User: The target is a DUF2963 domain-containing protein: MKRILLFVLLAALSVPGFAQSQLDAATLAKREARKNLVIKEWNTDAKSKTKWLDRITKYDDQGRKIEQIEYNQYGMAWREVYEYDPEVGKIIKETKYDAKNKPSLVRKYEYNEDGTKKKQYNYSPTGRLLTVKVFEYSSE

The starting antibody Fv, numbered sequentially along its heavy (HC) and light (LC) chains, is: VH: QVQLVQSGAEVKKPGASVKVSCKASGNTFTNDGIHWVRQAPGQGLEWMGYILPHDGEAKYNEKFKGKATMTSDTSASTAYMELSSLRSDDTAVYYCARRKFWALTLHYWGQGTTVTVSS VL: DIVMTQSPSTLSASVGDRVTITCKASQSIGIDLAWYQQKPGKAPKLLISDASILQSGVPSRFSGSGSGTEFTLTISSLQPDDFATYFCQQSKKLPYTFGQGTKLEIK

Predicted starting complex, target first:
Amino acid sequence: MKRILLFVLLAALSVPGFAQSQLDAATLAKREARKNLVIKEWNTDAKSKTKWLDRITKYDDQGRKIEQIEYNQYGMAWREVYEYDPEVGKIIKETKYDAKNKPSLVRKYEYNEDGTKKKQYNYSPTGRLLTVKVFEYSSE
Amino acid sequence: QVQLVQSGAEVKKPGASVKVSCKASGNTFTNDGIHWVRQAPGQGLEWMGYILPHDGEAKYNEKFKGKATMTSDTSASTAYMELSSLRSDDTAVYYCARRKFWALTLHYWGQGTTVTVSS
Amino acid sequence: DIVMTQSPSTLSASVGDRVTITCKASQSIGIDLAWYQQKPGKAPKLLISDASILQSGVPSRFSGSGSGTEFTLTISSLQPDDFATYFCQQSKKLPYTFGQGTKLEIK
């Protein structure tokens, strides 16, 4: 962990209006705590005699979630792989894989300047655009 | 609207250095990076890297490490690229460019700065 | 580095023609491909992102397709304003790389 980078981030986080518009302080703190983390979630029977895997979640050396693997009684049910914007560190792409480990859906994200989601593009694994989700924000 | 305005053309001798500026303006200014792209005469485009104005972090195409130095002055909304030890094959148009916020593609481009290196 | 190879390097065509330009990546880039148009003395202009997403203000005669390693830009009915050089660019992995360009000339 680099002292200069941490000091700059702490200084930016302590001054209102100077935090980077893309990532908030809570997100940065979560990533710092999750560097190289692997979480395995196990189910057990009530007597703790057998156990079976439920989920694996993997984080990279920057504490960003890069993979989530979901299991059911038959083995891996699906997994997702996450890719991040290199400039600002927001998630930009999710690739879902089916139980046979084949790509089944690709999601890409478009953001507003305030960092909220604007659109979600849903692609087939062969690159055909299937649907677009448009986010509308209002206060009532 | 986002605008990128670059410094004027430069003529330099081999071994000299040059510093190109790129002033960003517009009411949609974000902390997205300022990218640099070069185009040699009659040639294609080469991505050189980007500078993040708010923290001064730069990412370089390895091909240009040691040749290019990218800096920024956030109070002036200006990015700089300095080319050192100029050679004749550094003759090119140098563009600054900026993505739309959230995109990985370069939507906003400066007008380009021609750098000519000749003896 | 991911090498992007365009073909053809030069294409001569007439107004009204259907034109296709191909871009090949040296490894899979999924759909992370953009197309740019550049006219002489001008900066590039983004036409298409994500292999197939037409940018606002770009005429509908432009279309993009492909995934993985092979991509195409198509102009369905060429107009005088379309004579320019076209570049593909991958955004899958740093360093970003461009194709060498395809010059589209009037016949």

Reply: All structures and binding effects here are computed predictions, not measurements.

User: Does HC His54Trp strengthen the binder's hold on the target?

Reply: Yes, predicted binding strengthens. This CDR-H2 histidine has no consistent partner, whereas tryptophan lies against target Gln22, Glu87 and Val88. Its larger ring probably covers surface that histidine cannot reach. The variant becomes the incumbent, the design to beat.

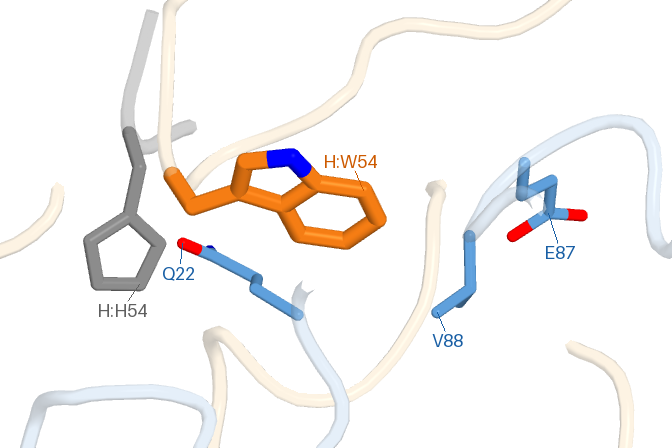
HC His54Trp, with the old side chain gray, the new one orange, and target Gln22, Glu87 and Val88 blue. In every panel, a dashed line is a polar contact in that particular model; the discussion ignores those that don't recur across predictions.

User: How would LC Asp32Pro change the interaction?

Reply: It would weaken it greatly, by prediction. The CDR-L1 aspartate forms a salt bridge with target Lys93, despite sitting near the like-charged Glu83. Proline leaves no reliable bound structure, perhaps because it removes the charge and constrains the loop. The incumbent stays.

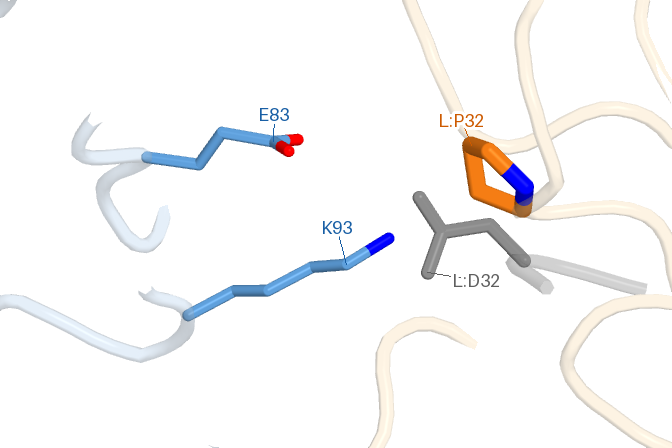
LC Asp32Pro beside target Glu83 and Lys93.

User: Does binding survive HC Leu104Asp intact?

Reply: No, it is predicted to weaken sharply. Leucine in CDR-H3 rests against target Pro86 and Ile92, while the aspartate variant cannot be placed with confidence. Burying a charge against that nonpolar patch is probably costly, so leucine remains.

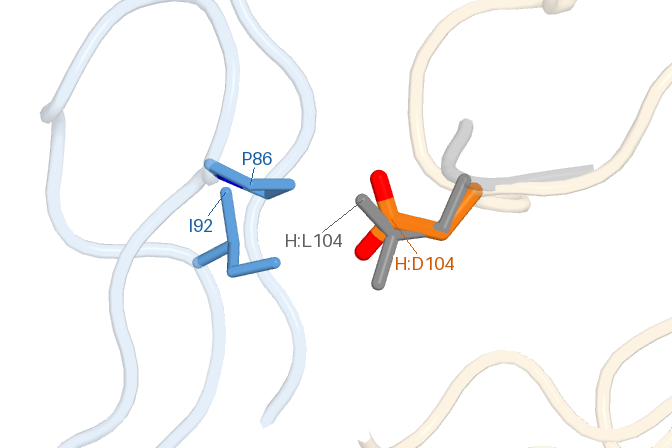
HC Leu104Asp overlaid on the earlier pose, with target Pro86 and Ile92.

User: In your opinion, does LC Ile53Val push affinity up or down?

Reply: Neither direction, the predictions suggest. Both CDR-L2 side chains touch target Tyr123, so the smaller one seems adequate, although HC Phe101 loses contact with target Asn112. The incumbent keeps isoleucine.

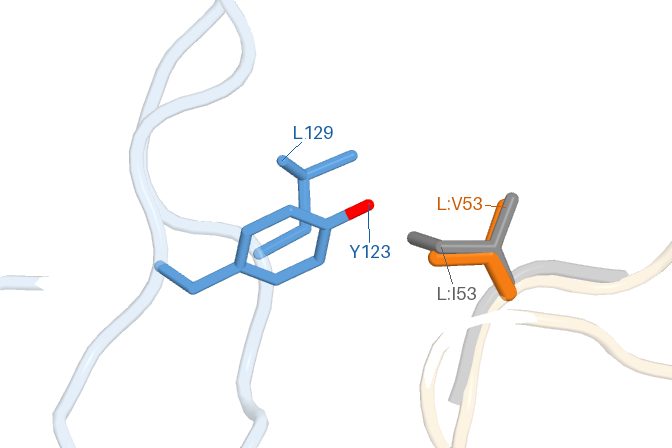
LC Ile53Val with target Tyr123 and Leu129.

User: I'm worried HC Trp54Thr might wreck binding. Should I be?

Reply: Binding is predicted to worsen, yes. Tryptophan covers target Gln22, Glu87 and Val88, and no dependable complex emerges with threonine. Like the histidine comparison, this suggests that a large ring helps here. Tryptophan stays.

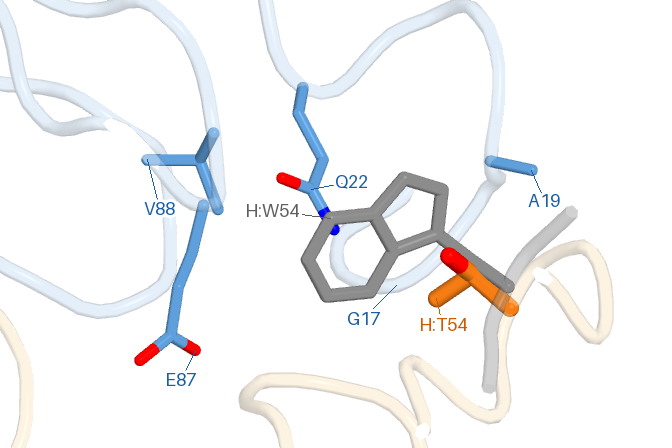
HC Trp54Thr near target Gln22, Glu87 and Val88.

User: Does HC Trp102Val tighten the hold on the target?

Reply: Yes, modelled binding strengthens. This CDR-H3 tryptophan leans on target Glu110, whereas valine nestles against Asp85, Lys90 and Tyr111. Elsewhere, HC Phe101 reaches target Gly115 and LC Ile53 reaches target Tyr121. LC Ser67 gains a hydrogen bond to the target backbone at Thr126, while LC Ser52 loses one at Gly127. A compact side chain may let the interface settle differently. This is the new incumbent.

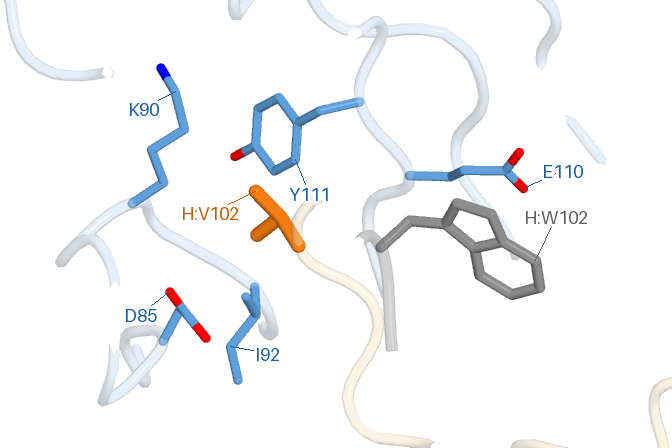
HC Trp102Val among target Asp85, Lys90, Glu110 and Tyr111.

User: How would HC Trp54Tyr together with HC Arg99Ala change the interaction?

Reply: The pair is predicted to weaken it severely. In this incumbent, HC Trp54 is modelled in a different spot, against target Phe18 and Ala19, with a hydrogen bond to the Phe18 backbone. HC Arg99 in CDR-H3 forms salt bridges with target Asp85 and Glu87. The variant has no trustworthy placement and is dropped. Losing those bridges is a plausible cause, but the trial cannot separate the swaps.

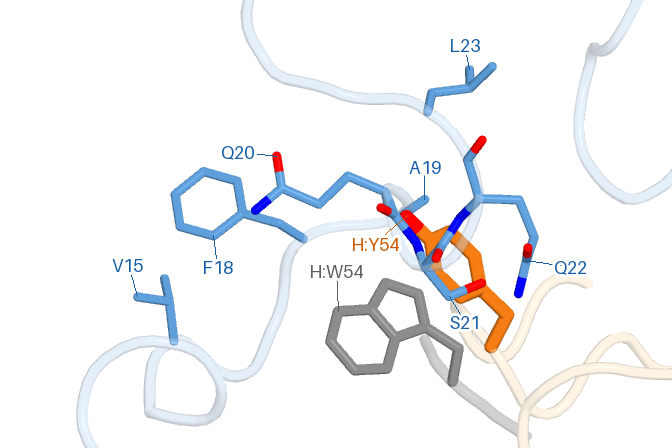
HC Trp54Tyr overlaid on the earlier pose, with target Phe18, Ala19 and Gln22.

User: Does binding come through HC Tyr50His plus HC Arg99Tyr intact?

Reply: No, predicted binding is far weaker. HC Tyr50 in CDR-H2 sits against target Glu87, which the arginine also engages along with Asp85. After the swaps, the bound arrangement is uncertain. The missing positive charge is again a suspect, though neither swap is tested alone. The incumbent stands.

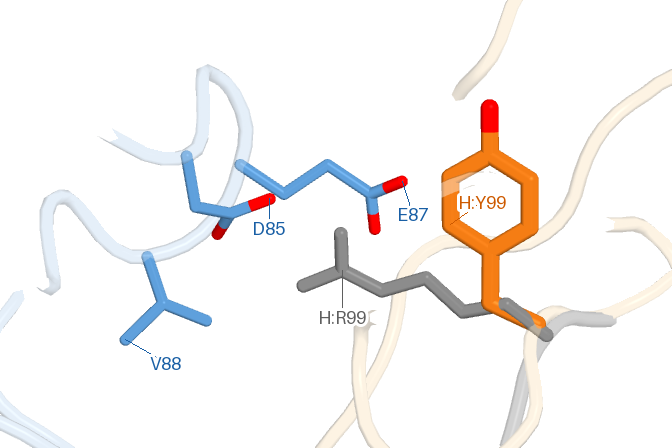
HC Arg99Tyr overlaid on the earlier pose, with target Asp85, Glu87 and Val88.

User: On the present incumbent, would you say LC Ile53Val moves affinity up or down?

Reply: Again neither, by prediction. Isoleucine touches target Tyr121, and valine touches Tyr123 instead. Some HC contacts come and go with no clear net effect, and the swap is not kept.

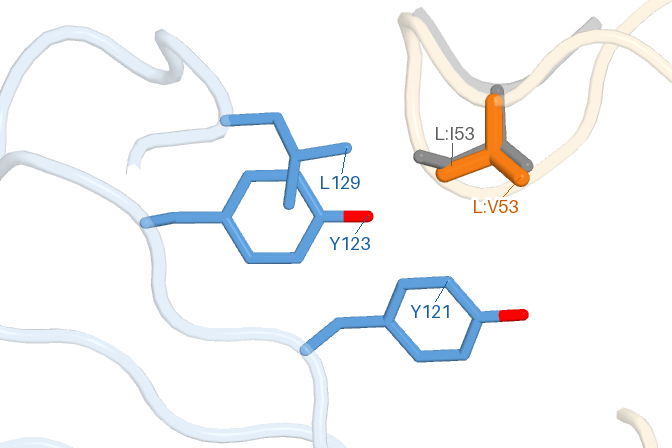
LC Ile53Val with target Tyr121, Tyr123 and Leu129.

User: Should I worry about HC Leu104Arg?

Reply: Yes, binding is expected to worsen. Arginine still touches target Ile92, as leucine does, but packing is lost between HC Trp54 and target Ala19, and between LC Asp50 and target Lys108. Taken with the aspartate trial, this suggests the site prefers a nonpolar side chain to either charge. Leucine stays.

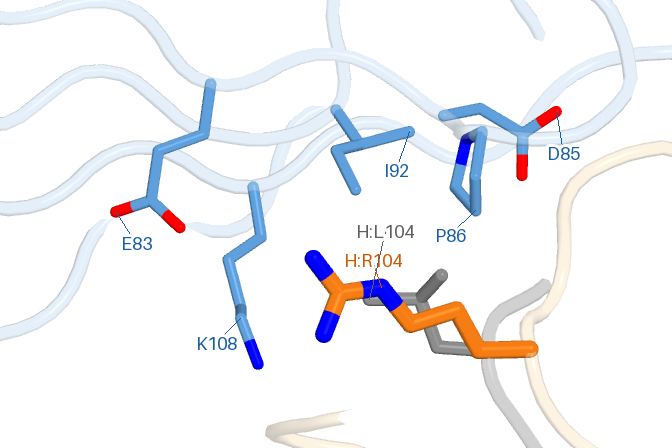
HC Leu104Arg near target Asp85, Pro86 and Ile92.

User: Does LC Asp50Asn strengthen binding?

Reply: No, computed binding stays roughly where it was. The CDR-L2 aspartate makes a salt bridge with target Lys108, and asparagine remains against that lysine with a hydrogen bond. A neutral polar partner apparently suffices, but the incumbent retains aspartate.

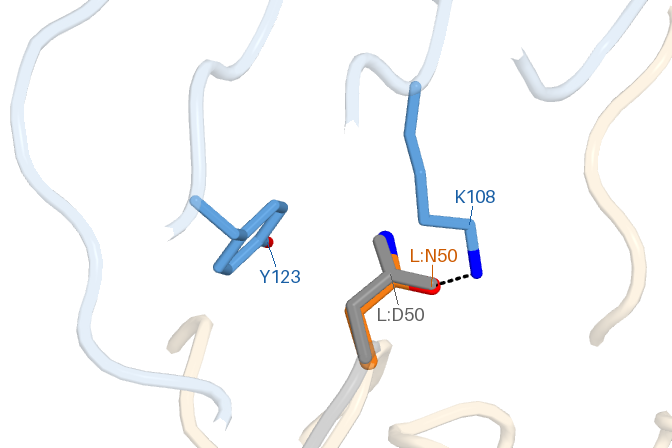
LC Asp50Asn beside target Lys108 and Tyr123.

User: What would HC Gly33Lys with LC Leu94Gly do to the interaction?

Reply: They would weaken it greatly, according to the prediction. HC Gly33 in CDR-H1 hydrogen-bonds through its backbone to target Glu87, and LC Leu94 in CDR-L3 grazes target Pro86. The variant yields no convincing complex and is set aside. Lysine might crowd the site, or glycine might loosen its loop, but neither can be singled out.

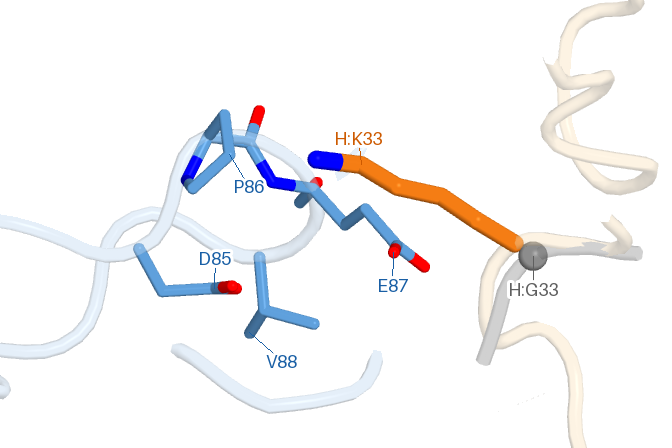
HC Gly33Lys overlaid on the earlier pose, with target Asp85, Pro86, Glu87 and Val88.

User: Does binding survive HC Thr30Glu?

Reply: Yes, it is predicted to stay about the same. The CDR-H1 threonine only brushes target Ser21. Glutamate hydrogen-bonds to target Gln22 through its backbone, which needs no particular side chain, while contacts with target Ala19 and Gly115 lapse elsewhere. The incumbent is unchanged.

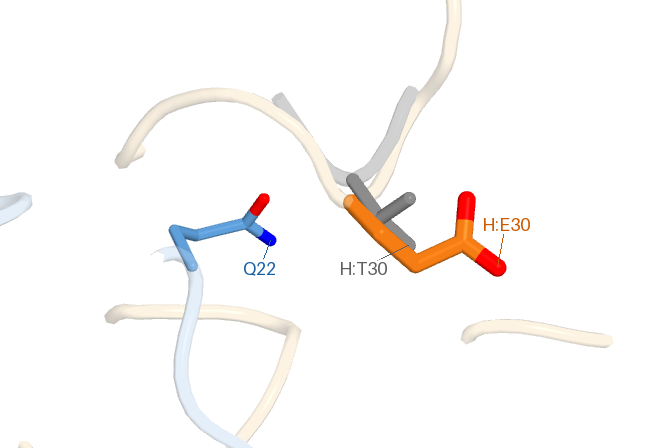
HC Thr30Glu beside target Gln22.

User: What's your view on LC Tyr96Val: affinity up or down?

Reply: Far down, in the prediction. This CDR-L3 tyrosine only skims target Pro86, yet with valine the binder has no well-defined position. So light a contact doesn't explain the result, though the ring might support neighbouring loops. Tyrosine is retained.

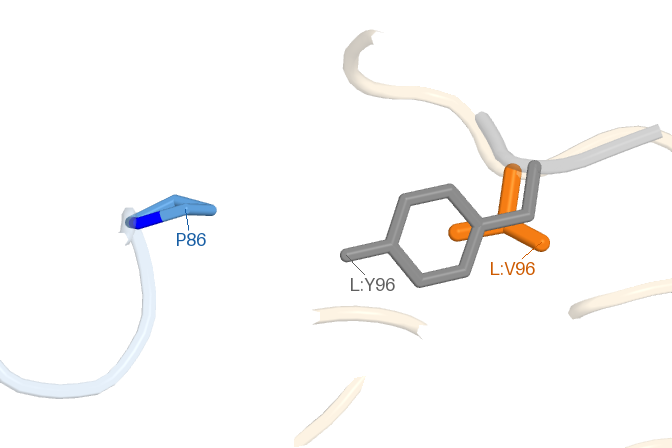
LC Tyr96Val beside target Pro86.

User: I'm worried that HC Phe101Tyr with LC Ser91Tyr might spoil binding. Should I be?

Reply: No, the pair is predicted to enhance it. The CDR-H3 ring keeps target Lys90, Tyr111, Asn112 and Glu113 but gives up Gln22 and Gly115. In CDR-L3, serine has no stable contact, and tyrosine just reaches target Lys108. Elsewhere, HC Val102 gains target Val88, HC Leu104 gains target Pro86, and the HC Thr30 backbone bonds to target Gln22, while contacts with target Ala19 and Tyr121 disappear. The benefit may be indirect and cannot be assigned to either swap. Both enter the incumbent.

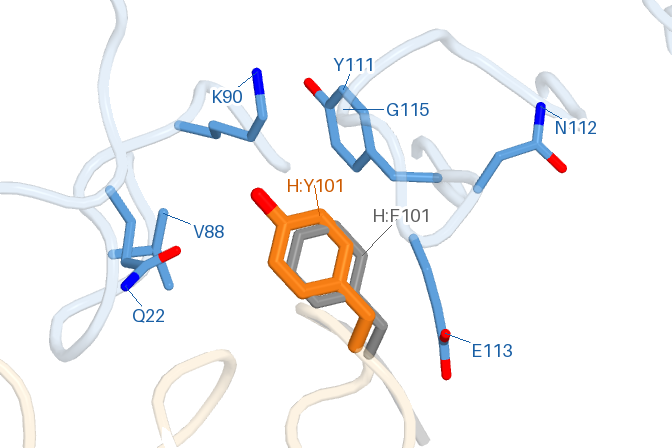
HC Phe101Tyr among target Lys90, Tyr111, Asn112 and Glu113.

User: Does LC Gly30Ser strengthen the binder's grip?

Reply: Yes, predicted binding improves. Glycine in CDR-L1 makes no lasting contact, whereas serine hydrogen-bonds to target Lys93, plausibly through its added hydroxyl. The HC Asn31 backbone also bonds to target Gln22, and LC Asp50 and LC Ile53 settle against target Tyr123. The swap is kept.

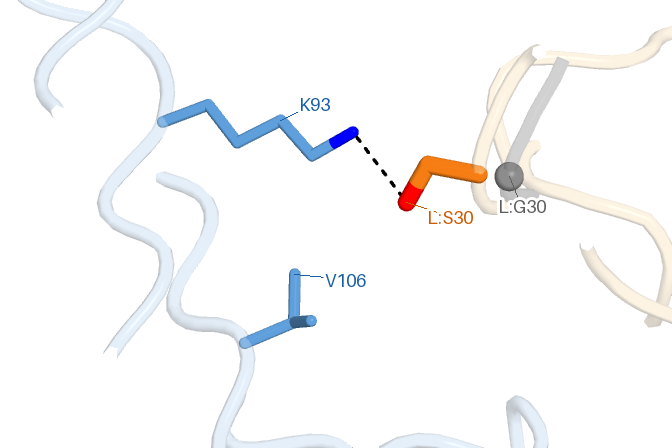
LC Gly30Ser with target Lys93 and Val106.

User: Which design ranks best overall?

Reply: The one carrying HC His54Trp, Trp102Val and Phe101Tyr with LC Gly30Ser and Ser91Tyr. Its interface is confidently modelled, and it is predicted to bind far better than the start: VH: QVQLVQSGAEVKKPGASVKVSCKASGNTFTNDGIHWVRQAPGQGLEWMGYILPWDGEAKYNEKFKGKATMTSDTSASTAYMELSSLRSDDTAVYYCARRKYVALTLHYWGQGTTVTVSS VL: DIVMTQSPSTLSASVGDRVTITCKASQSISIDLAWYQQKPGKAPKLLISDASILQSGVPSRFSGSGSGTEFTLTISSLQPDDFATYFCQQYKKLPYTFGQGTKLEIK

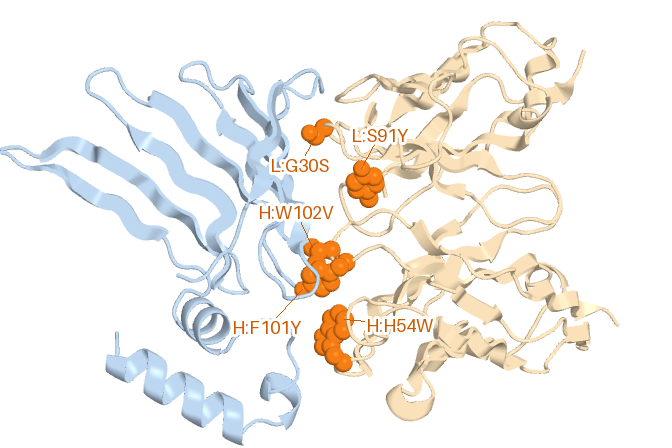
The final complex, with the target pale blue, the binder pale orange, and side chains that differ from the start as orange spheres.

User: What does this target want from a binder?

Reply: The predictions favor surrounding its acidic loop from Asp85 to Val88. HC Arg99 supplies the positive charge, HC His35 and the HC Gly33 backbone hydrogen-bond to target Glu87, and HC Tyr50, HC Leu52 and a large ring at HC 54 enclose that glutamate. In CDR-H3, they favor an aromatic at HC 101, compact valine at HC 102, and nonpolar leucine at HC 104 against target Pro86 and Ile92.

Target Lys93 and Lys108 suit acidic or polar partners: LC Ser30, LC Asp32, and aspartate or asparagine at LC 50. LC Lys92 pairs with target Glu83, and either isoleucine or valine at LC 53 serves against target Tyr123.

The predictions disfavor a charge at HC 104, threonine at HC 54, proline at LC 32 and valine at LC 96. Replacing HC Arg99, HC Tyr50, HC Gly33 or LC Leu94 also looks risky, though that evidence comes only from paired swaps.